Interviewer: The target is a PIN domain-containing protein, possibly just one domain of it: MAAYTTDAVSLLVYLVDALPQEADQVFAEAEAGETVIKTPSTAIAEVLYSVSRDKDIRGISLTGTPEDARQALVGNGPISVAPVGNAELAEYAQLLDEFSIHDGLIVASHRAQETDAILTTDGVISNAGYKTIWE

The starting design is a 77-residue minibinder: SKEEEEEKLLKEGEEKLERLEEIAEEKKKSKDRQEKVELIKEYFATELELNNIMLEVEDPEIKDELAEGFDEIVRKN

Computed backbone of the complex, before any changes:
């Protein structure tokens, strides 16, 4: 079963139903239980906070409460929360200073969780040679 | 009072923002791999605490002030 790592921006775009075709297909497969999408706990927290501010994502209003978002993503949705634990910190130790702090965490989580690709629009991650999916 | 609670949350949030900035600076200065790893562990724990504070705050002006501070730290680091 294929597994993916995702970041907070991808989750926000998913919540407003604006994912591009390839990313949308991966999320649809996860909704059907055919793949696993993982994200670090800090990315979930960022999404919940962004929902609480009622920010627009891609010109579309986020609606609902942080609890609505948690249920849509994790409680009843396609997202598994990955820890920021010893395995992730060990991978982060190998990446020190290659990325911004948050990009470094996404890559560290990807490595520790042994996912197949990273759902992100971030060109820095793809330019570093990691397999990314967005289109 | 609710106003006193919200001011306390603002102060706590500002303290977390200060700590995040300090950790990011100490990480840049450090030449010790293990020290950098411990700093990053503290960074993410502190970030989660800040996010919880921002979720608890009801006043949108306070929420936006803390969020802008956090966004600046993320952009710089």
């Amino acid at each position: 079963m294929a597994a993916y790592t995702t970041d907070a921006v991808s989750l926000l775009v998913y919540l407003v139903d604006a994912l591009p075709q390839e990313a949308d297909q991966v999320f649809a497969e996860a909704e059907a239980g055919e793949t696993v999408i993982k994200t670090p706990s800090t990315a979930i927290a960022e999404v919940l906070y962004s929902v609480s501010r009622d920010k627009d994502i891609r010109g579309i209003s986020l609606t609902g409460t942080p609890e609505d978002a948690r249920q849509a993503l994790v409680g009843n949705g396609p997202i598994s929360v990955a820890p920021v634990g010893n395995a992730e910190l060990a991978e982060y130790a190998q990446l020190l200073d290659e990325f911004s702090i948050h990009d470094g965490l996404i890559v560290a989580s990807h490595r520790a969780q042994e996912t197949d690709a990273i759902l992100t629009t971030d060109g820095v991650i793809s330019n570093a040679g990691y397999k990314t999916i967005w289109e | 009072s609710k106003e006193e609670e919200e001011e306390k949350l603002l102060k706590e949030g500002e303290e977390k923002l200060e700590r995040l900035e300090e950790i990011a600076e100490e990480k840049k200065k450090s030449k010790d791999r293990q020290e950098k790893v411990e700093l990053i562990k503290e960074y993410f724990a502190t970030e989660l605490e800040l996010n919880n504070i921002m979720l608890e705050v009801e006043d949108p002006e306070i929420k936006d002030e803390l969020a802008e501070g956090f966004d600046e730290i993320v952009r710089k680091n």

Where does it sit on the target?

Designer: On a mostly helical surface. Binder helix 2 runs from the target's Tyr92, Leu96 and Ile101 past Thr42 to Leu48, while helix 3 lies against the target's Tyr49 and Arg53. All structures and binding outcomes here are computational estimates, not measurements.

Interviewer: Each mutant is compared with the parent sequence, the best binder so far. What does p.Lys63Tyr + p.Phe70Tyr do in helix 3?

Designer: It ranks far lower. Tyr63 keeps the lysine's contacts with target Ser52 and Arg53. Phe70 only grazes target His102, whereas Tyr70 rests against target Tyr49, which loses its contact with binder Leu55. These shifts don't readily explain so large a drop.

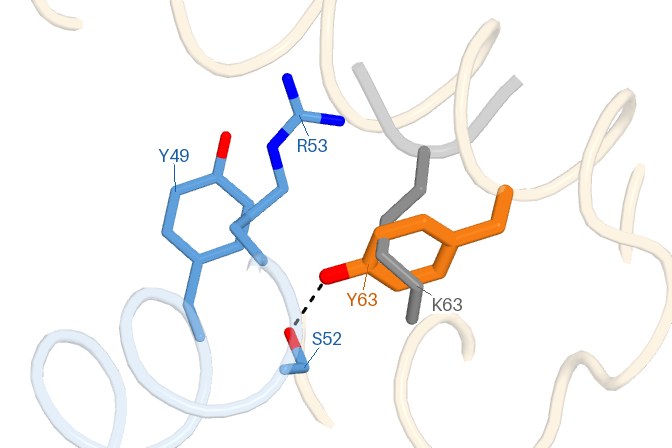
Position 63 in p.Lys63Tyr, with the old side chain gray, the new one orange, and target Tyr49, Ser52 and Arg53 blue. Each close-up shows one of several predicted models, with close polar atoms joined by dashes; a bond that most other predictions lack is treated as absent in the text.

Interviewer: And p.Arg33Lys + p.Leu39Ala, in helix 2?

Designer: That is predicted to diminish binding sharply. Arg33 hydrogen-bonds to the backbone of target Ala93 and leans on Leu96. In the mutant the binder sits differently, with Lys33 against target Asn76. Position 39 has no lasting target contact either way, though losing leucine might loosen the binder's own fold.

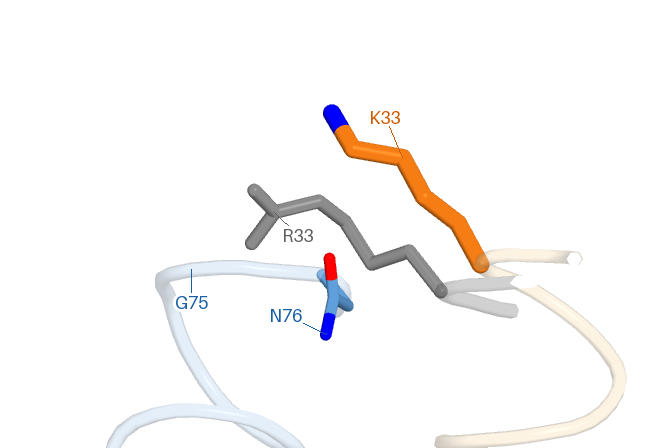
The p.Arg33Lys replacement near target Gly75 and Asn76, with the old binder superimposed on the new pose.

Interviewer: What about p.Ile40Leu + p.Leu55Ala?

Designer: The pair is expected to reduce affinity greatly. Ile40 touches target Tyr92 and Ile101, but leucine keeps only Tyr92. Farther along helix 2, Ala55 gives up the leucine's contacts with target Leu48, Tyr49 and Pro66. Lost nonpolar packing is a plausible cause, at either position.

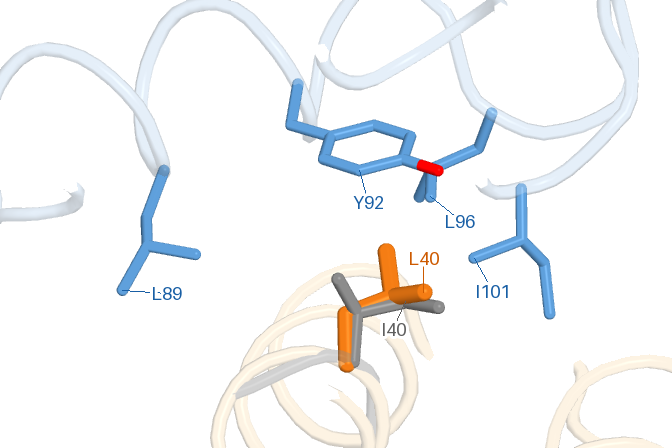
The p.Ile40Leu replacement among target Leu89, Tyr92, Leu96 and Ile101.

Interviewer: How does p.Lys27Phe + p.Ala67Gly + p.Phe70Tyr fare?

Designer: It ranks higher and becomes the parent sequence. In helix 1, position 27 trades a salt bridge with target Asp97 for packing against Tyr92, Leu96 and Ile101, a hydrophobic patch suited to an aromatic ring. Gly67 drops the methyl that touches target Tyr49 and Arg53, and its backbone hydrogen-bonds to Tyr49. Binder Tyr70 and Asp71 also settle against that ring, and Asp71 pairs with target Lys55. Glycine may let helix 3 fit more closely, but no single replacement can take the credit.

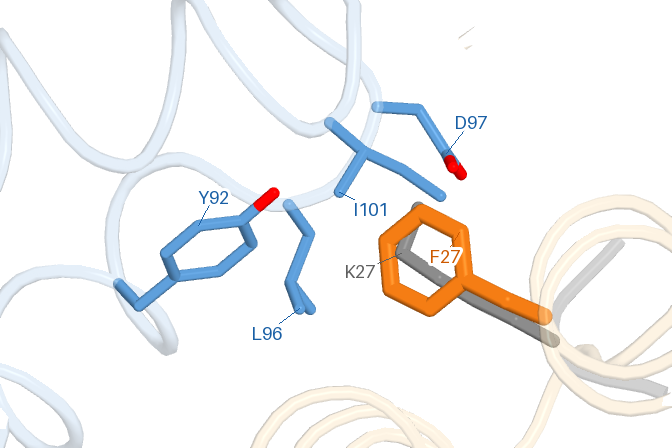
The p.Lys27Phe replacement beside target Tyr92, Leu96, Asp97 and Ile101.

Interviewer: What happens with p.Lys28Tyr + p.Met54Ile?

Designer: It is predicted to be about neutral, so the parent sequence stays. Unlike the lysine, Tyr28 engages target Ile101, through packing and a hydrogen bond to its backbone. Ile54 touches target Tyr49 as methionine does. Extra contacts need not mean a better design.

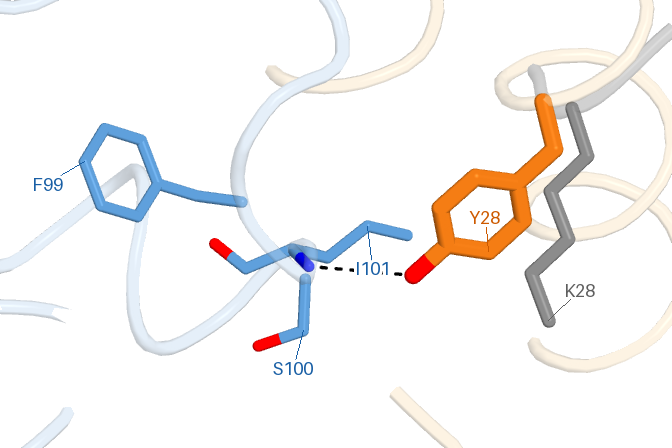
The p.Lys28Tyr replacement with target Phe99, Ser100 and Ile101.

Interviewer: And p.Lys28Tyr + p.Asn51Val?

Designer: It ranks about level and is not kept. Tyr28 again meets target Ile101, and Val51 rests on target Ala45 as asparagine does. Binder Tyr43 loses its hydrogen bond to target His102, so small gains and losses may cancel.

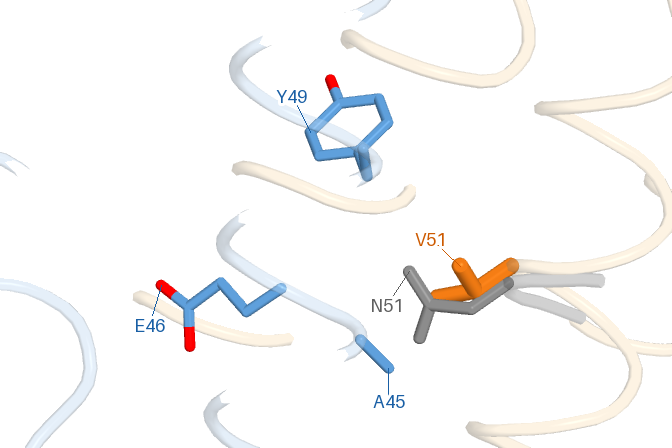
The p.Asn51Val replacement facing target Ala45, Glu46 and Tyr49.

Interviewer: What does p.Leu55Phe + p.Asn77Gln do?

Designer: It is predicted to be strongly deleterious. Phe55 adds target Tyr49 to the leucine's partners, Leu48 and Pro66. At the binder's tail, Gln77 keeps the backbone bonds to target Ile101 and His102 and gains one to Ser100, but stops packing against Ile101. Binder Phe27 also loses target Tyr92, and binder Ile40 loses Ile101, suggesting that the added bulk disturbs the overall fit.

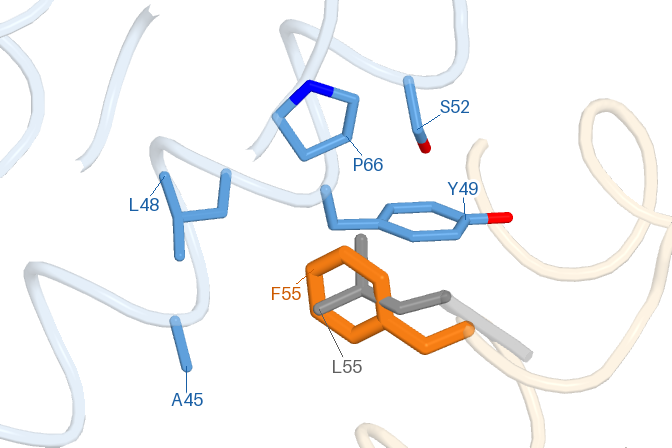
The p.Leu55Phe replacement among target Ala45, Leu48, Tyr49, Ser52 and Pro66.

Interviewer: How about p.Arg33Lys + p.Gly67Ser?

Designer: This mutant ranks much lower. Lys33 still touches target Leu96 but lacks the arginine's hydrogen bond to Ala93. Ser67 presses against target Tyr49 in place of the glycine's backbone bond, and binder Asp71 no longer packs there. Even a small side chain may crowd that spot.

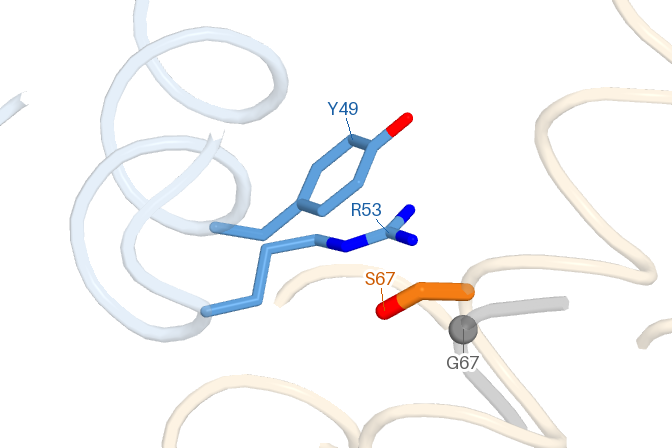
The p.Gly67Ser replacement next to target Tyr49 and Arg53.

Interviewer: And p.Lys63Arg + p.Asp71Asn?

Designer: Together they are expected to reduce affinity substantially. Arg63 loses the lysine's contact with target Arg53. Asp71 hydrogen-bonds to target Tyr49 and forms salt bridges with Arg53 and Lys55, while uncharged Asn71 merely brushes Arg53. That basic patch probably favors a negative partner.

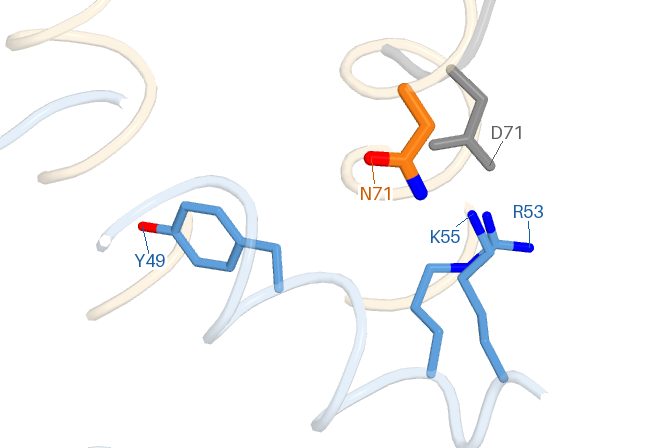
The p.Asp71Asn replacement with target Tyr49, Arg53 and Lys55.

Interviewer: What comes of p.Phe27Leu + p.Asp71Tyr?

Designer: It is predicted to diminish binding severely. Leu27 only skims target Ile101, leaving the Tyr92 and Leu96 that phenylalanine covers. Tyr71 lies against target Tyr49 and hydrogen-bonds to Ser50, but forfeits the aspartate's salt bridges. Either loss could matter.

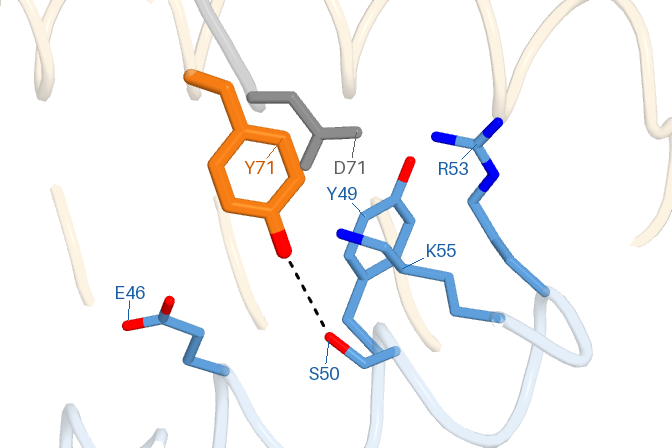
The p.Asp71Tyr replacement among target Glu46, Tyr49, Ser50, Arg53 and Lys55.

Interviewer: What about p.Glu47His + p.Asn51Val?

Designer: This pair is expected to enhance affinity, and both replacements join the parent sequence. In helix 2, Glu47 sits close to target Glu46, negative against negative. His47 removes that repulsion and rests on target Thr42. Val51 keeps the contact with target Ala45, now nonpolar against nonpolar. Since Val51 brings no gain alongside Tyr28, charge relief seems the likelier explanation, though it is not isolated.

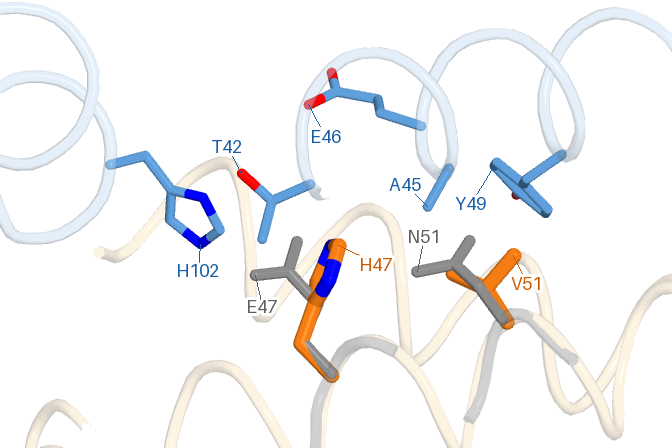
The p.Glu47His + p.Asn51Val replacements facing target Thr42, Ala45, Glu46, Tyr49 and His102.

Interviewer: And p.Ile40Ala + p.Met54Ile?

Designer: That is predicted to boost binding, giving a new parent sequence. Ala40 keeps target Tyr92 but lets go of Ile101, and Ile54 preserves the contact with target Tyr49. Binder Phe44 regains a contact with target Tyr92 and binder Val51 reaches Tyr49, although binder Lys36 loses its salt bridge to target Asp97. A smaller residue at 40 may let its neighbors settle, but Ile54 could contribute too.

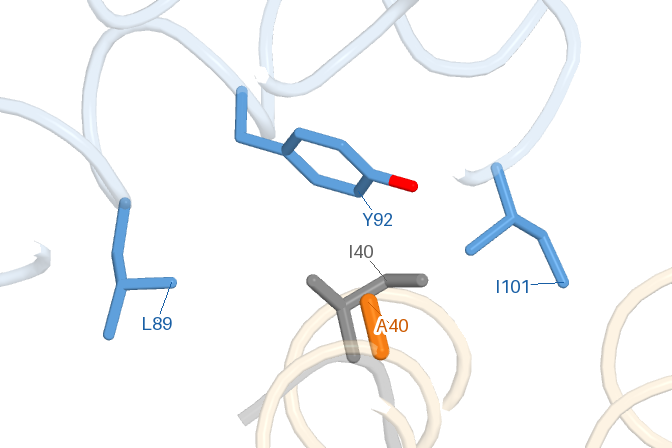
The p.Ile40Ala replacement beside target Leu89, Tyr92 and Ile101.

Interviewer: How does p.Val51Met + p.Gly67Ala compare?

Designer: It ranks far lower. Met51 extends beyond the valine's partners, target Ala45 and Tyr49, to Glu46. Ala67 exchanges the backbone bond to target Tyr49 for packing against Tyr49 and Arg53. Binder Asp71 loses its packing with Tyr49 and its salt bridge to target Lys55. As with serine, crowding at 67 is a reasonable suspicion.

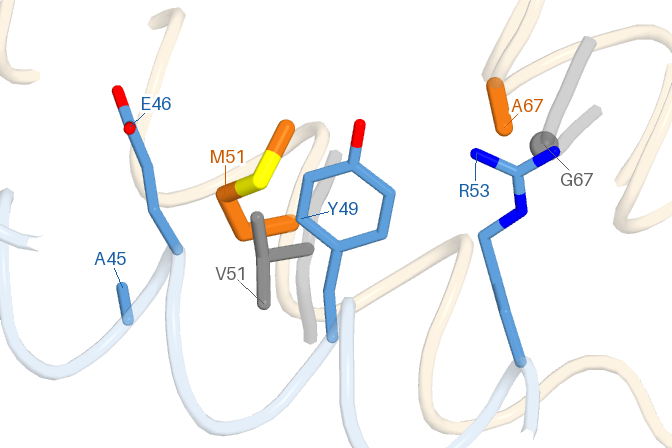
The p.Val51Met + p.Gly67Ala replacements with target Ala45, Glu46, Tyr49 and Arg53.

Interviewer: What does p.Arg33Glu + p.Leu55Arg + p.Gly67Val do?

Designer: It is predicted to be highly deleterious. The mutant cannot be placed reliably on the target, so its contacts are unknown. It reverses a charge beside target Leu96, puts a charge where leucine meets target Leu48 and Pro66, and adds bulk beside target Tyr49. Any of these could be responsible.

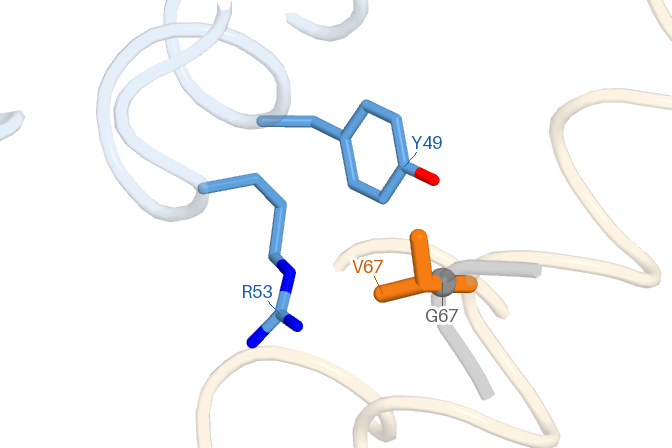
The p.Gly67Val replacement with target Tyr49 and Arg53.

Interviewer: And p.Phe27Leu + p.Val51Asp + p.Glu68Asp?

Designer: This one ranks lower. Of the phenylalanine's target partners, Leu27 retains only Ile101. Asp51 loses target Tyr49 and sets a charge against nonpolar Ala45. Asp68 forms a salt bridge with target Arg53, which the glutamate hardly reaches, but this apparently fails to offset the lost packing.

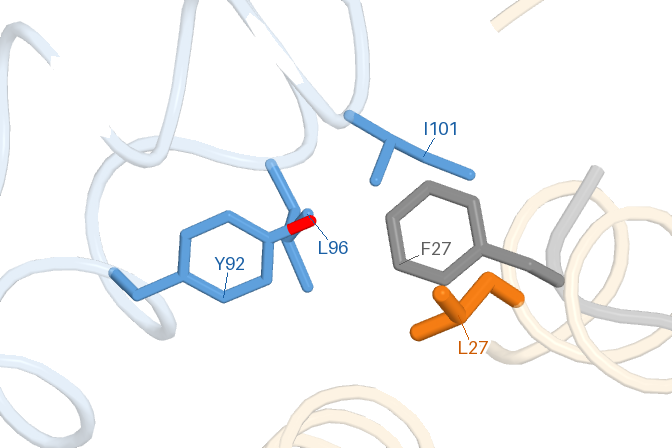
The p.Phe27Leu replacement near target Tyr92, Leu96 and Ile101.

Interviewer: What about p.Val51Ile + p.Asp71Asn?

Designer: It is expected to reduce affinity greatly. Ile51 keeps the valine's contacts and adds target Glu46, while binder His47 shifts from target Thr42 to Glu46 and His102. Asn71 hydrogen-bonds to target Tyr49 and Lys55 but cannot form the aspartate's salt bridges. Hydrogen bonds may be a poor substitute for charge here, though bulk at 51 could also hurt.

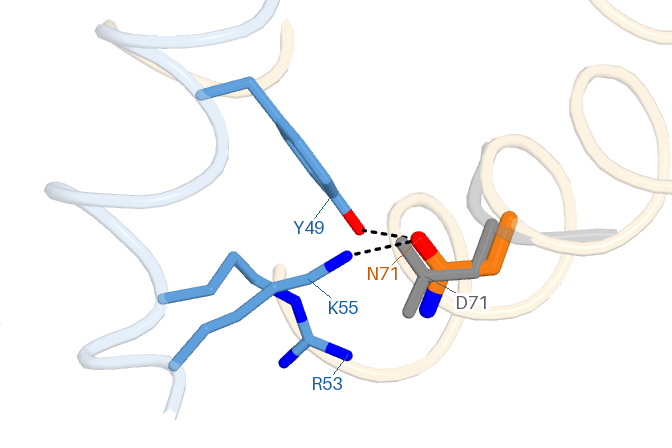
The p.Asp71Asn replacement beside target Tyr49, Arg53 and Lys55.

Interviewer: Which design is best overall?

Designer: The one carrying p.Lys27Phe + p.Ile40Ala + p.Glu47His + p.Asn51Val + p.Met54Ile + p.Ala67Gly + p.Phe70Tyr. It ranks far higher than the start, and its interface is predicted with confidence. Its sequence is: SKEEEEEKLLKEGEEKLERLEEIAEEFKKSKDRQEKVELAKEYFATHLELVNIILEVEDPEIKDELGEGYDEIVRKN

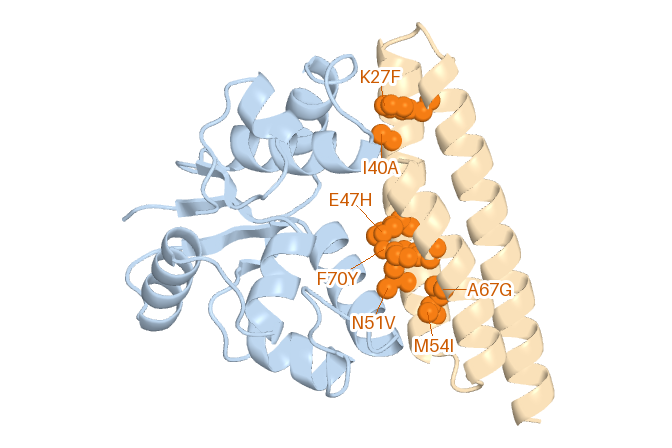
The whole final complex, with the target pale blue, the binder pale orange, and side chains that differ from the start as orange spheres.

Interviewer: So what does this target want from a binder?

Designer: Because the replacements come in groups, preferences at single positions are inferences. The predictions favor aromatic rings at binder positions 27 and 44 over the target's Tyr92 and Ile101, with room for a small alanine at 40. Around target Tyr49, they favor the binder's compact nonpolar Val51, together with Ile54, Tyr70 and a glycine at 67. Binder Asp71 supplies negative charge for target Arg53 and Lys55, and binder Leu55 fits against target Leu48 and Pro66. Elsewhere, the binder's Arg33 meets target Leu96, its His47 meets Thr42, and the backbone of its Asn77 bonds to the target from Ser100 to His102.

The predictions argue against an acid at binder position 47 near target Glu46, shrinking Phe27, changing Arg33 or Leu55, adding bulk or charge at 51, putting a side chain back at 67, and removing the charge at 71.